Reshaping a minibinder against an ABM domain-containing protein

The starting design is a 64-residue minibinder that lays two helices across a patch of helices and strands on its target, an ABM domain-containing protein from Cyanophyceae. Nothing here is measured; every structure and every effect on binding is computed.

Target sequence: MKQQTNTVEVPIVLSGRYKIKPDKRERFLELAHLGVESSRAEVGNISYSFYEEAGTPNSFIYFEEWKSREALVEHLKQPYVTPLLKEFSQLVDGEADVRVYDIHSLTYGLPM

Starting binder sequence: GYDFDFKKAGLGPVDRDIFEAILEILKNSPKEEQDEIAKALVLFHLPAEFAKEIVEENRRLLAQ

Modelled complex:
Amino acid sequence: MKQQTNTVEVPIVLSGRYKIKPDKRERFLELAHLGVESSRAEVGNISYSFYEEAGTPNSFIYFEEWKSREALVEHLKQPYVTPLLKEFSQLVDGEADVRVYDIHSLTYGLPM
Amino acid sequence: GYDFDFKKAGLGPVDRDIFEAILEILKNSPKEEQDEIAKALVLFHLPAEFAKEIVEENRRLLAQ
Repeated sequence: MKQQTNTVEVPIVLSGRYKIKPDKRERFLELAHLGVESSRAEVGNISYSFYEEAGTPNSFIYFEEWKSREALVEHLKQPYVTPLLKEFSQLVDGEADVRVYDIHSLTYGLPM
Repeated sequence: GYDFDFKKAGLGPVDRDIFEAILEILKNSPKEEQDEIAKALVLFHLPAEFAKEIVEENRRLLAQ
């Protein structure tokens, strides 16, 4: 049996789609930027960003990469996370579309 | 409750880790805030149907 010993350890990927109440947009952006700053400071974080869908105001997607399942669990347990998410829950219009990806492999590069 | 079949629901081991982490957070949270905290954590990390499951399992653990 042949083992793949040169495979890069793959991250956990999480995405979430949210609609933000129009009158809460400014508060959302303020909290979202603080959340990004704090999340990116965690040693287990590879990336953490949010994006607004072009042409569809107040529709946002978060894209998060964590080094491991353990890193994601440690993130959830950070003292800043729970208070932040409690306030975020008041800003969201409706339900979220959250997805967690446990990927098989990751290849870097541009196919140019 | 906790005996929920994650695989039958189409959820993987990472979803179980998230579910268990939320339970640990709730255990260390003020009792009067736990339902609100559970709903907020589920909203951003798990399918919405798990909000009821988390609240029920947390209440079961507190009764021990």

On the binder's first helix, V14, I18, A21 and I25 meet a largely hydrophobic surface that includes target L72, V73, L76 and V100. On the second, I37 and A40 lie along the target helix bearing T82, L85 and K86, while F44 nestles beside target Y18 and F88. Salt bridges join binder D17, E24 and E33 to target R69, K77 and K86, respectively. Each design makes swaps in the template, the best binder so far.

The first design is D17->K + D35->E + E49->D. Of the old residues, only D17 has a steady partner, target R69. The swaps leave the predicted hold looser than the template's. No reliable pose emerges, but a lysine facing an arginine would plausibly turn attraction into repulsion, whereas the other swaps preserve charge.

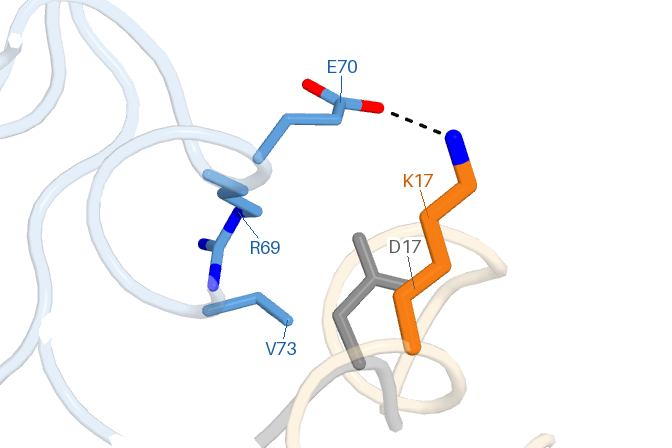
D17->K is shown near target R69, E70 and V73, with the old side chain gray, the new one orange and target residues blue. These views use one predicted model apiece and draw its polar contacts as dashes; the discussion ignores those that don't recur across predictions.

Next comes I37->L + L41->V + F44->H, on the second helix. I37 rests on target T82 and K86, L41 grazes target T82 and L85, and F44 sits among target Y18, L85, F88, S89 and V92. The predicted verdict is greatly reduced binding, with no dependable pose. Putting polar histidine into that mostly greasy pocket is a likely cause, though the swaps cannot be separated.

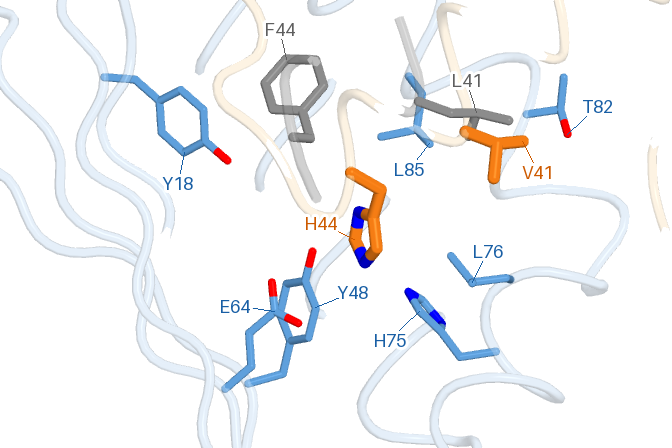
F44->H and L41->V are shown with target residues including Y18, L76, T82 and L85.

Here D17->I + E33->Q is examined, replacing the acids paired with target R69 and K86. Predicted binding is diminished. I17 still touches target R69 and Q33 hydrogen-bonds to target K86, while binder I18 loses target L76. Neutral contacts seem a poor substitute for at least one of these charge pairs.

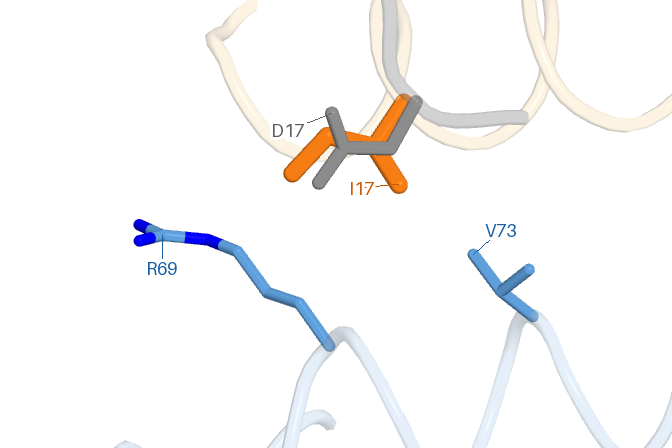
D17->I is shown with target R69 and V73.

I37->W + H45->M changes the residue against target T82 and K86 and the histidine against target L76. It leaves the modelled hold far looser. The binder cannot be placed with confidence, so contacts do not reveal which swap is responsible.

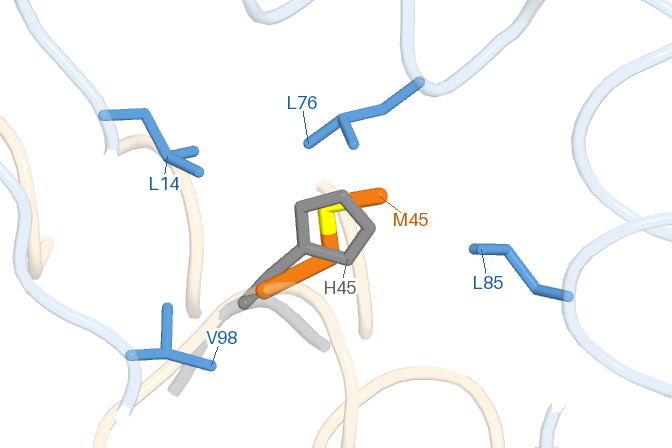
H45->M is shown with target L14, L76, L85 and V98.

I18->W + L41->Y enlarges a side chain on each helix. I18 touches target L72, L76 and V100, and L41 only just reaches target T82 and L85. The computed verdict is reduced binding. Y41 gains packing and hydrogen bonds around target L76 and T82, but W18 trades target L76 for V73, binder V14 loses target I12 and D102, and binder A40 loses target K86. The tryptophan may displace the first helix, masking any benefit from the tyrosine.

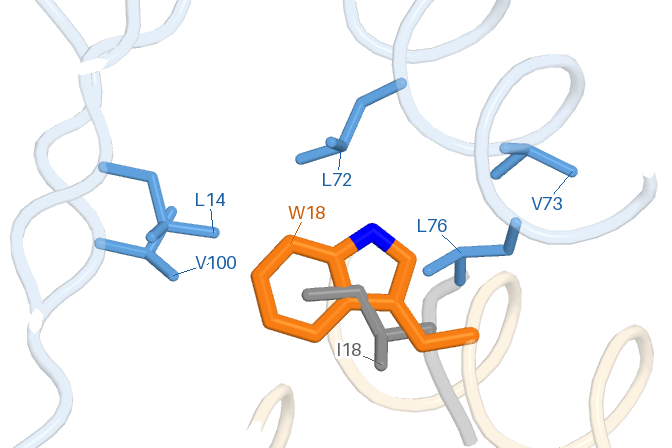
I18->W is shown with target L14, L72, V73, L76 and V100.

Now consider A40->H, where alanine fits against target L85 and K86. Predicted binding is sharply diminished, and no trustworthy pose results. The helices probably approach too closely here to admit a bulky, polar ring in place of a methyl group.

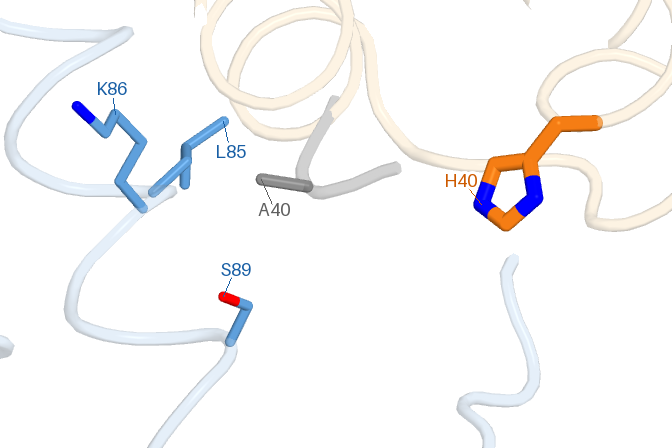
A40->H is laid onto the earlier design's pose, beside target L85, K86 and S89.

In V14->S + E36->L + F44->S, the valine contacts target I12, R69, V100 and D102, the glutamate leans on target K86, and the phenylalanine fills the pocket by target Y18. The swaps leave the predicted hold far looser, with the pose uncertain. Small, polar serines would presumably leave both hydrophobic patches uncovered, although neither is tested alone.

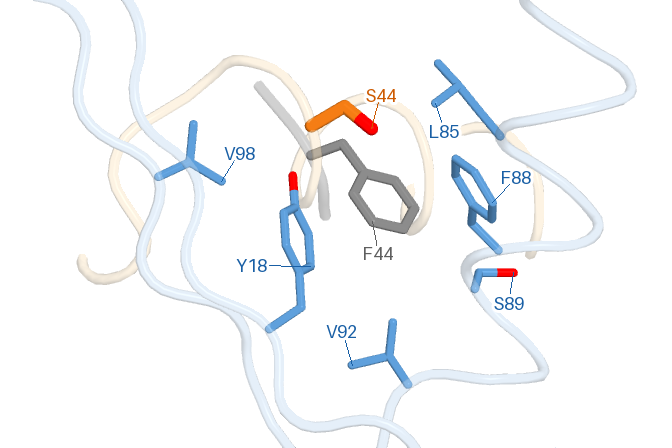
F44->S is shown with target Y18, L85, F88, S89, V92 and V98.

I37->W now appears by itself, at the contact with target T82 and K86. The predicted verdict is greatly reduced binding. There is no reliable pose to inspect, but tryptophan is probably too large for the gap. This swap alone could account for its earlier result alongside H45->M.

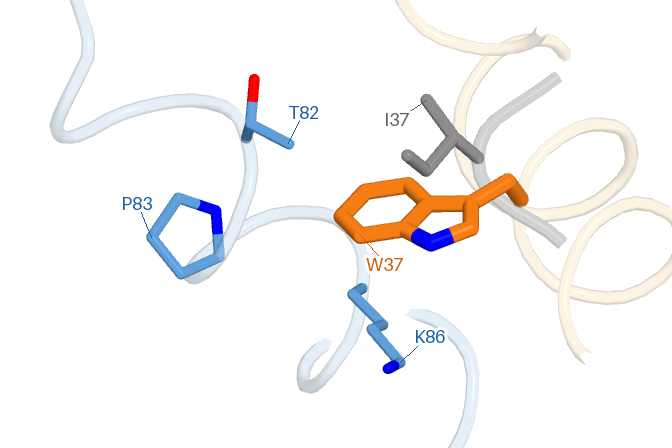
I37->W is shown with target T82, P83 and K86.

Here the design is D15->Y + H45->F. D15 skims target V100, and H45 rests on target L76. Predicted binding is enhanced, and both swaps enter the template. Y15 lies against target V100 and hydrogen-bonds to its backbone, while F45 reaches target L14, H75, L76 and L85, though binder I18 loses target L76. Either ring could help by burying more hydrophobic surface.

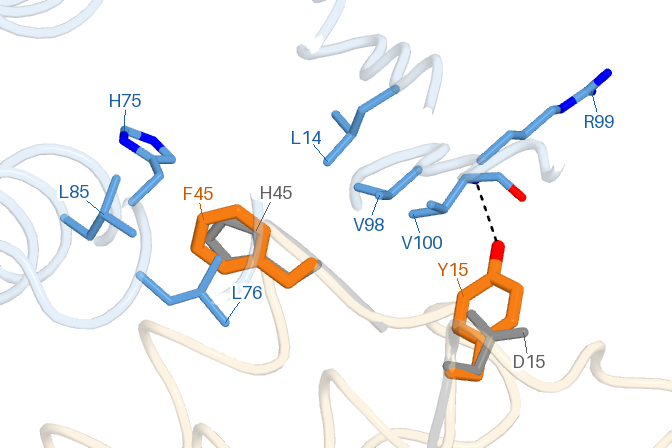
H45->F and D15->Y are shown with target residues including L14, L76, L85 and V100.

L46->M alters a binder loop residue that brushes target V98. It leaves the predicted hold tighter, so M46 joins the template. Methionine touches target V98 just as lightly, and the contacts do not explain the gain.

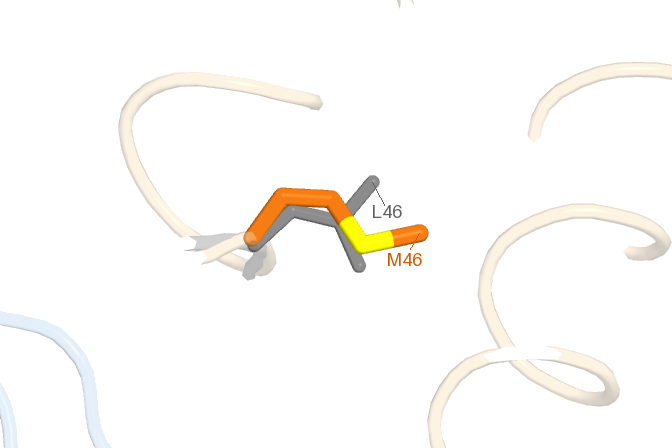
L46->M is shown, with no target residue near enough to draw.

D17->S + E24->V + I25->L reworks the first helix. In this template, D17 only grazes target R69 and V73, E24 forms a salt bridge with target K77, and I25 meets target L76 and K77. The computed verdict is reduced binding. S17 just brushes target V73, V24 has no steady partner, and L25 keeps only target L76. Letting go of target K77 is a plausible cost.

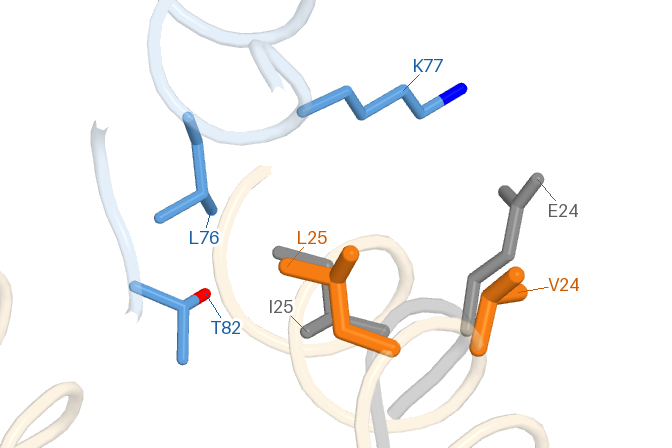
I25->L and E24->V are shown with target L76, K77 and T82.

Next, F45->H + M46->I is examined, with F45 lying against target L14, L76 and L85 and M46 skimming target V98. Predicted binding is essentially unaffected, and the template stays. H45 retains only target L76, and I46 remains peripheral. The phenylalanine's wider contacts thus seem dispensable, hinting that Y15 supplied the earlier gain, unless isoleucine compensates here.

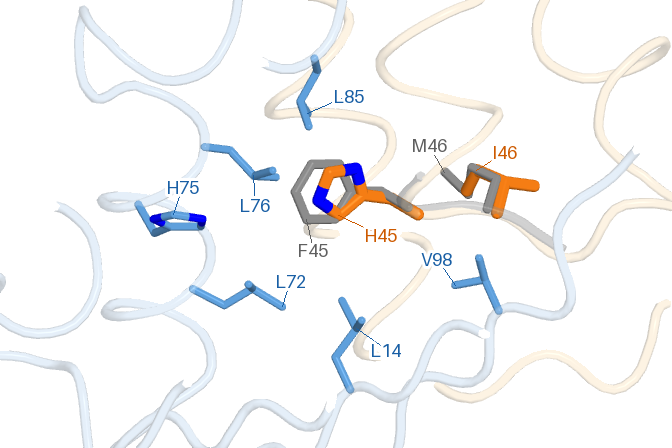
F45->H and M46->I are shown with target residues including L14, L76, L85 and V98.

A21->W + L43->N replaces an alanine facing target V73 and a leucine now lying across target S89, E95 and A96. It leaves the modelled hold far looser. W21 contacts target L76 and K77 and hydrogen-bonds to the backbone of the former, and binder I25 gains target T82. However, binder I18 loses target L72 and V100, binder V14 loses target D102, and N43 scarcely reaches target A96. The large ring may lever the first helix away while asparagine gives up useful packing.

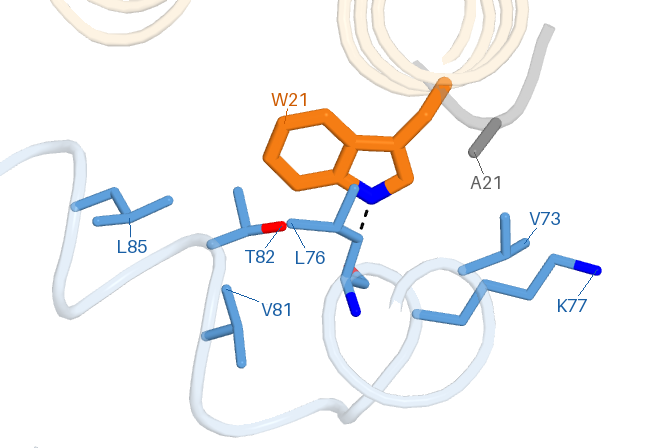
A21->W is shown with target residues including V73, L76 and K77.

I37->N puts a polar residue where isoleucine meets target T82 and K86. The predicted verdict is roughly unchanged binding, so the template keeps I37. N37 preserves both contacts and hydrogen-bonds to target K86, and binder A40 picks up target L85. Set beside the tryptophan result, this suggests that size matters more here than hydrophobicity.

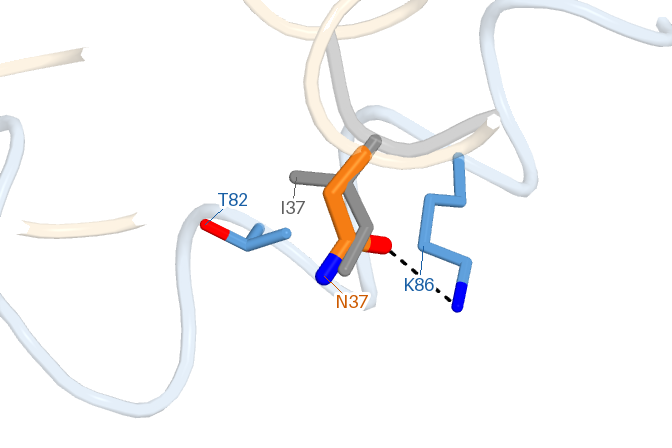
I37->N is shown with target T82 and K86.

Now take L26->A + L41->Y + A48->K. L26 has no lasting target contact, L41 grazes target T82 and L85, and A48, in a loop, touches target E95. Predicted binding is enhanced, and all three swaps enter the template. Y41 settles among target L76, V81, T82 and L85, hydrogen-bonding to the target backbone at L76 and T82 and to the T82 side chain. A26 has no steady partner, and K48 only skirts target E95, A96 and D97. Binder E36 and A40 release target K86, and A40 gains target L85. Tyrosine, offering both a ring and a hydroxyl, is the likeliest contributor, though it is not isolated.

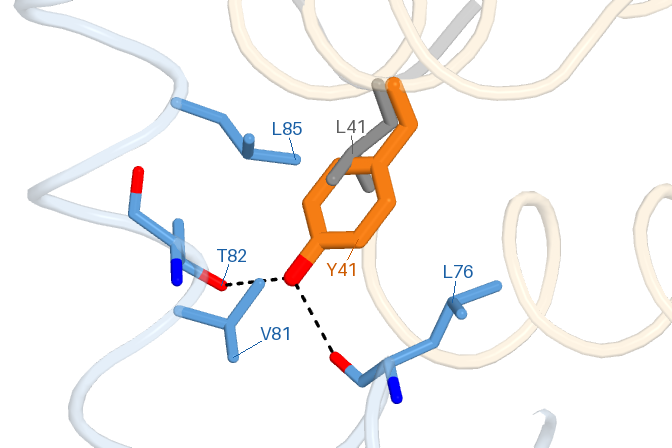
L41->Y is shown with target L76, V81, T82 and L85.

Y41->L + M46->L restores two starting residues, replacing the tyrosine bonded to target L76 and T82 and the methionine near target V98. It leaves the predicted hold looser. L41 keeps only target L85, although binder E36 and A40 regain target K86. The lost hydrogen bonds may matter, but leucine at 46 has already fared worse than methionine and could also explain the drop.

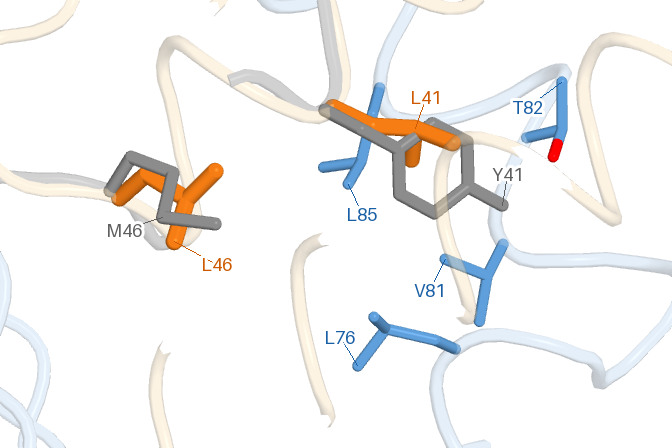
Y41->L and M46->L are shown with target L76, V81, T82 and L85.

A40->L + M46->L changes the alanine against target L85 and the methionine brushing target V98. The computed verdict is reduced binding. L40 touches target L85 and K86, but binder E33 loses its salt bridge, binder I37 loses target T82 and K86, and L46 has no steady contact. Crowding at 40 would fit the histidine result, though the swap at 46 again clouds the cause.

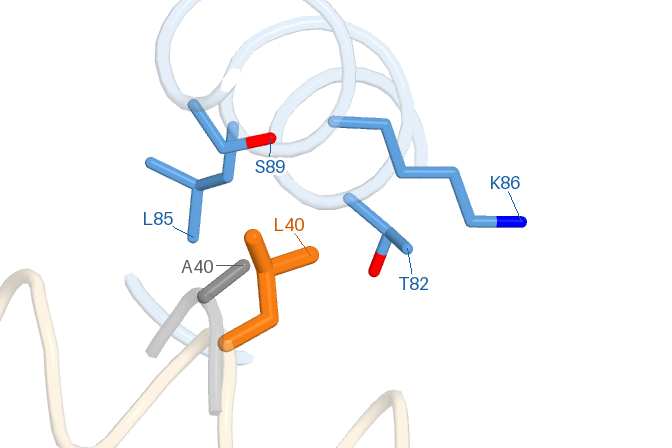
A40->L is shown with target T82, L85, K86 and S89.

Here M46->I is examined alone, at the glancing contact with target V98. Predicted binding is essentially unaffected, and the template keeps M46. Isoleucine makes the same faint contact, leaving unexplained why it matches methionine when leucine does not.

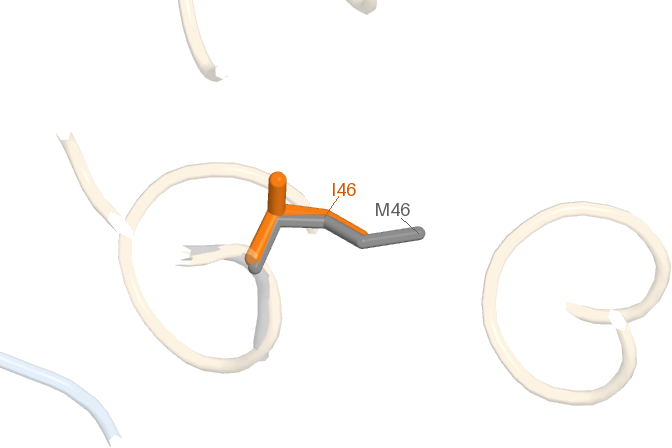
M46->I is shown, with no target residue near enough to draw.

The best design overall carries D15->Y + L26->A + L41->Y + H45->F + L46->M + A48->K. It is predicted to bind far better than the start, with a confidently modelled interface.

Final binder sequence: GYDFDFKKAGLGPVYRDIFEAILEIAKNSPKEEQDEIAKAYVLFFMPKEFAKEIVEENRRLLAQ

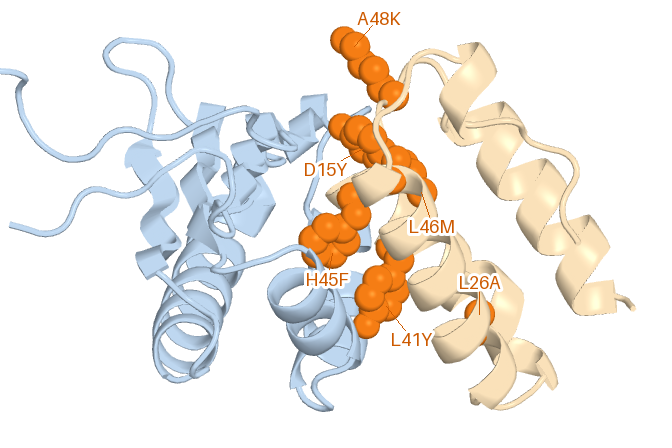
The whole final complex is shown with the target pale blue, the binder pale orange and side chains that differ from the start as orange spheres.

For this target, the predictions favor a hydrophobic binder face: V14, I18 and I25 along the patch running from target V100 to L76, F44 in the pocket by target Y18 and F88, and L43 beside it. They also favor tyrosines at binder 15 and 41 that both pack and hydrogen-bond to the target backbone, and acids at binder 17, 24 and 33 opposite target R69, K77 and K86. These preferences rest on combined swaps, so each is an inference.

Elsewhere on the binder, the predictions accept phenylalanine or histidine at 45 and prefer methionine or isoleucine to leucine at 46. They favor modest size against the target helix bearing K86, with isoleucine or asparagine at binder 37 and alanine at 40. They argue against bulk at those two positions and, less certainly, against tryptophan at 18 or 21, polar replacements for F44, and giving up the salt bridges of the three acids.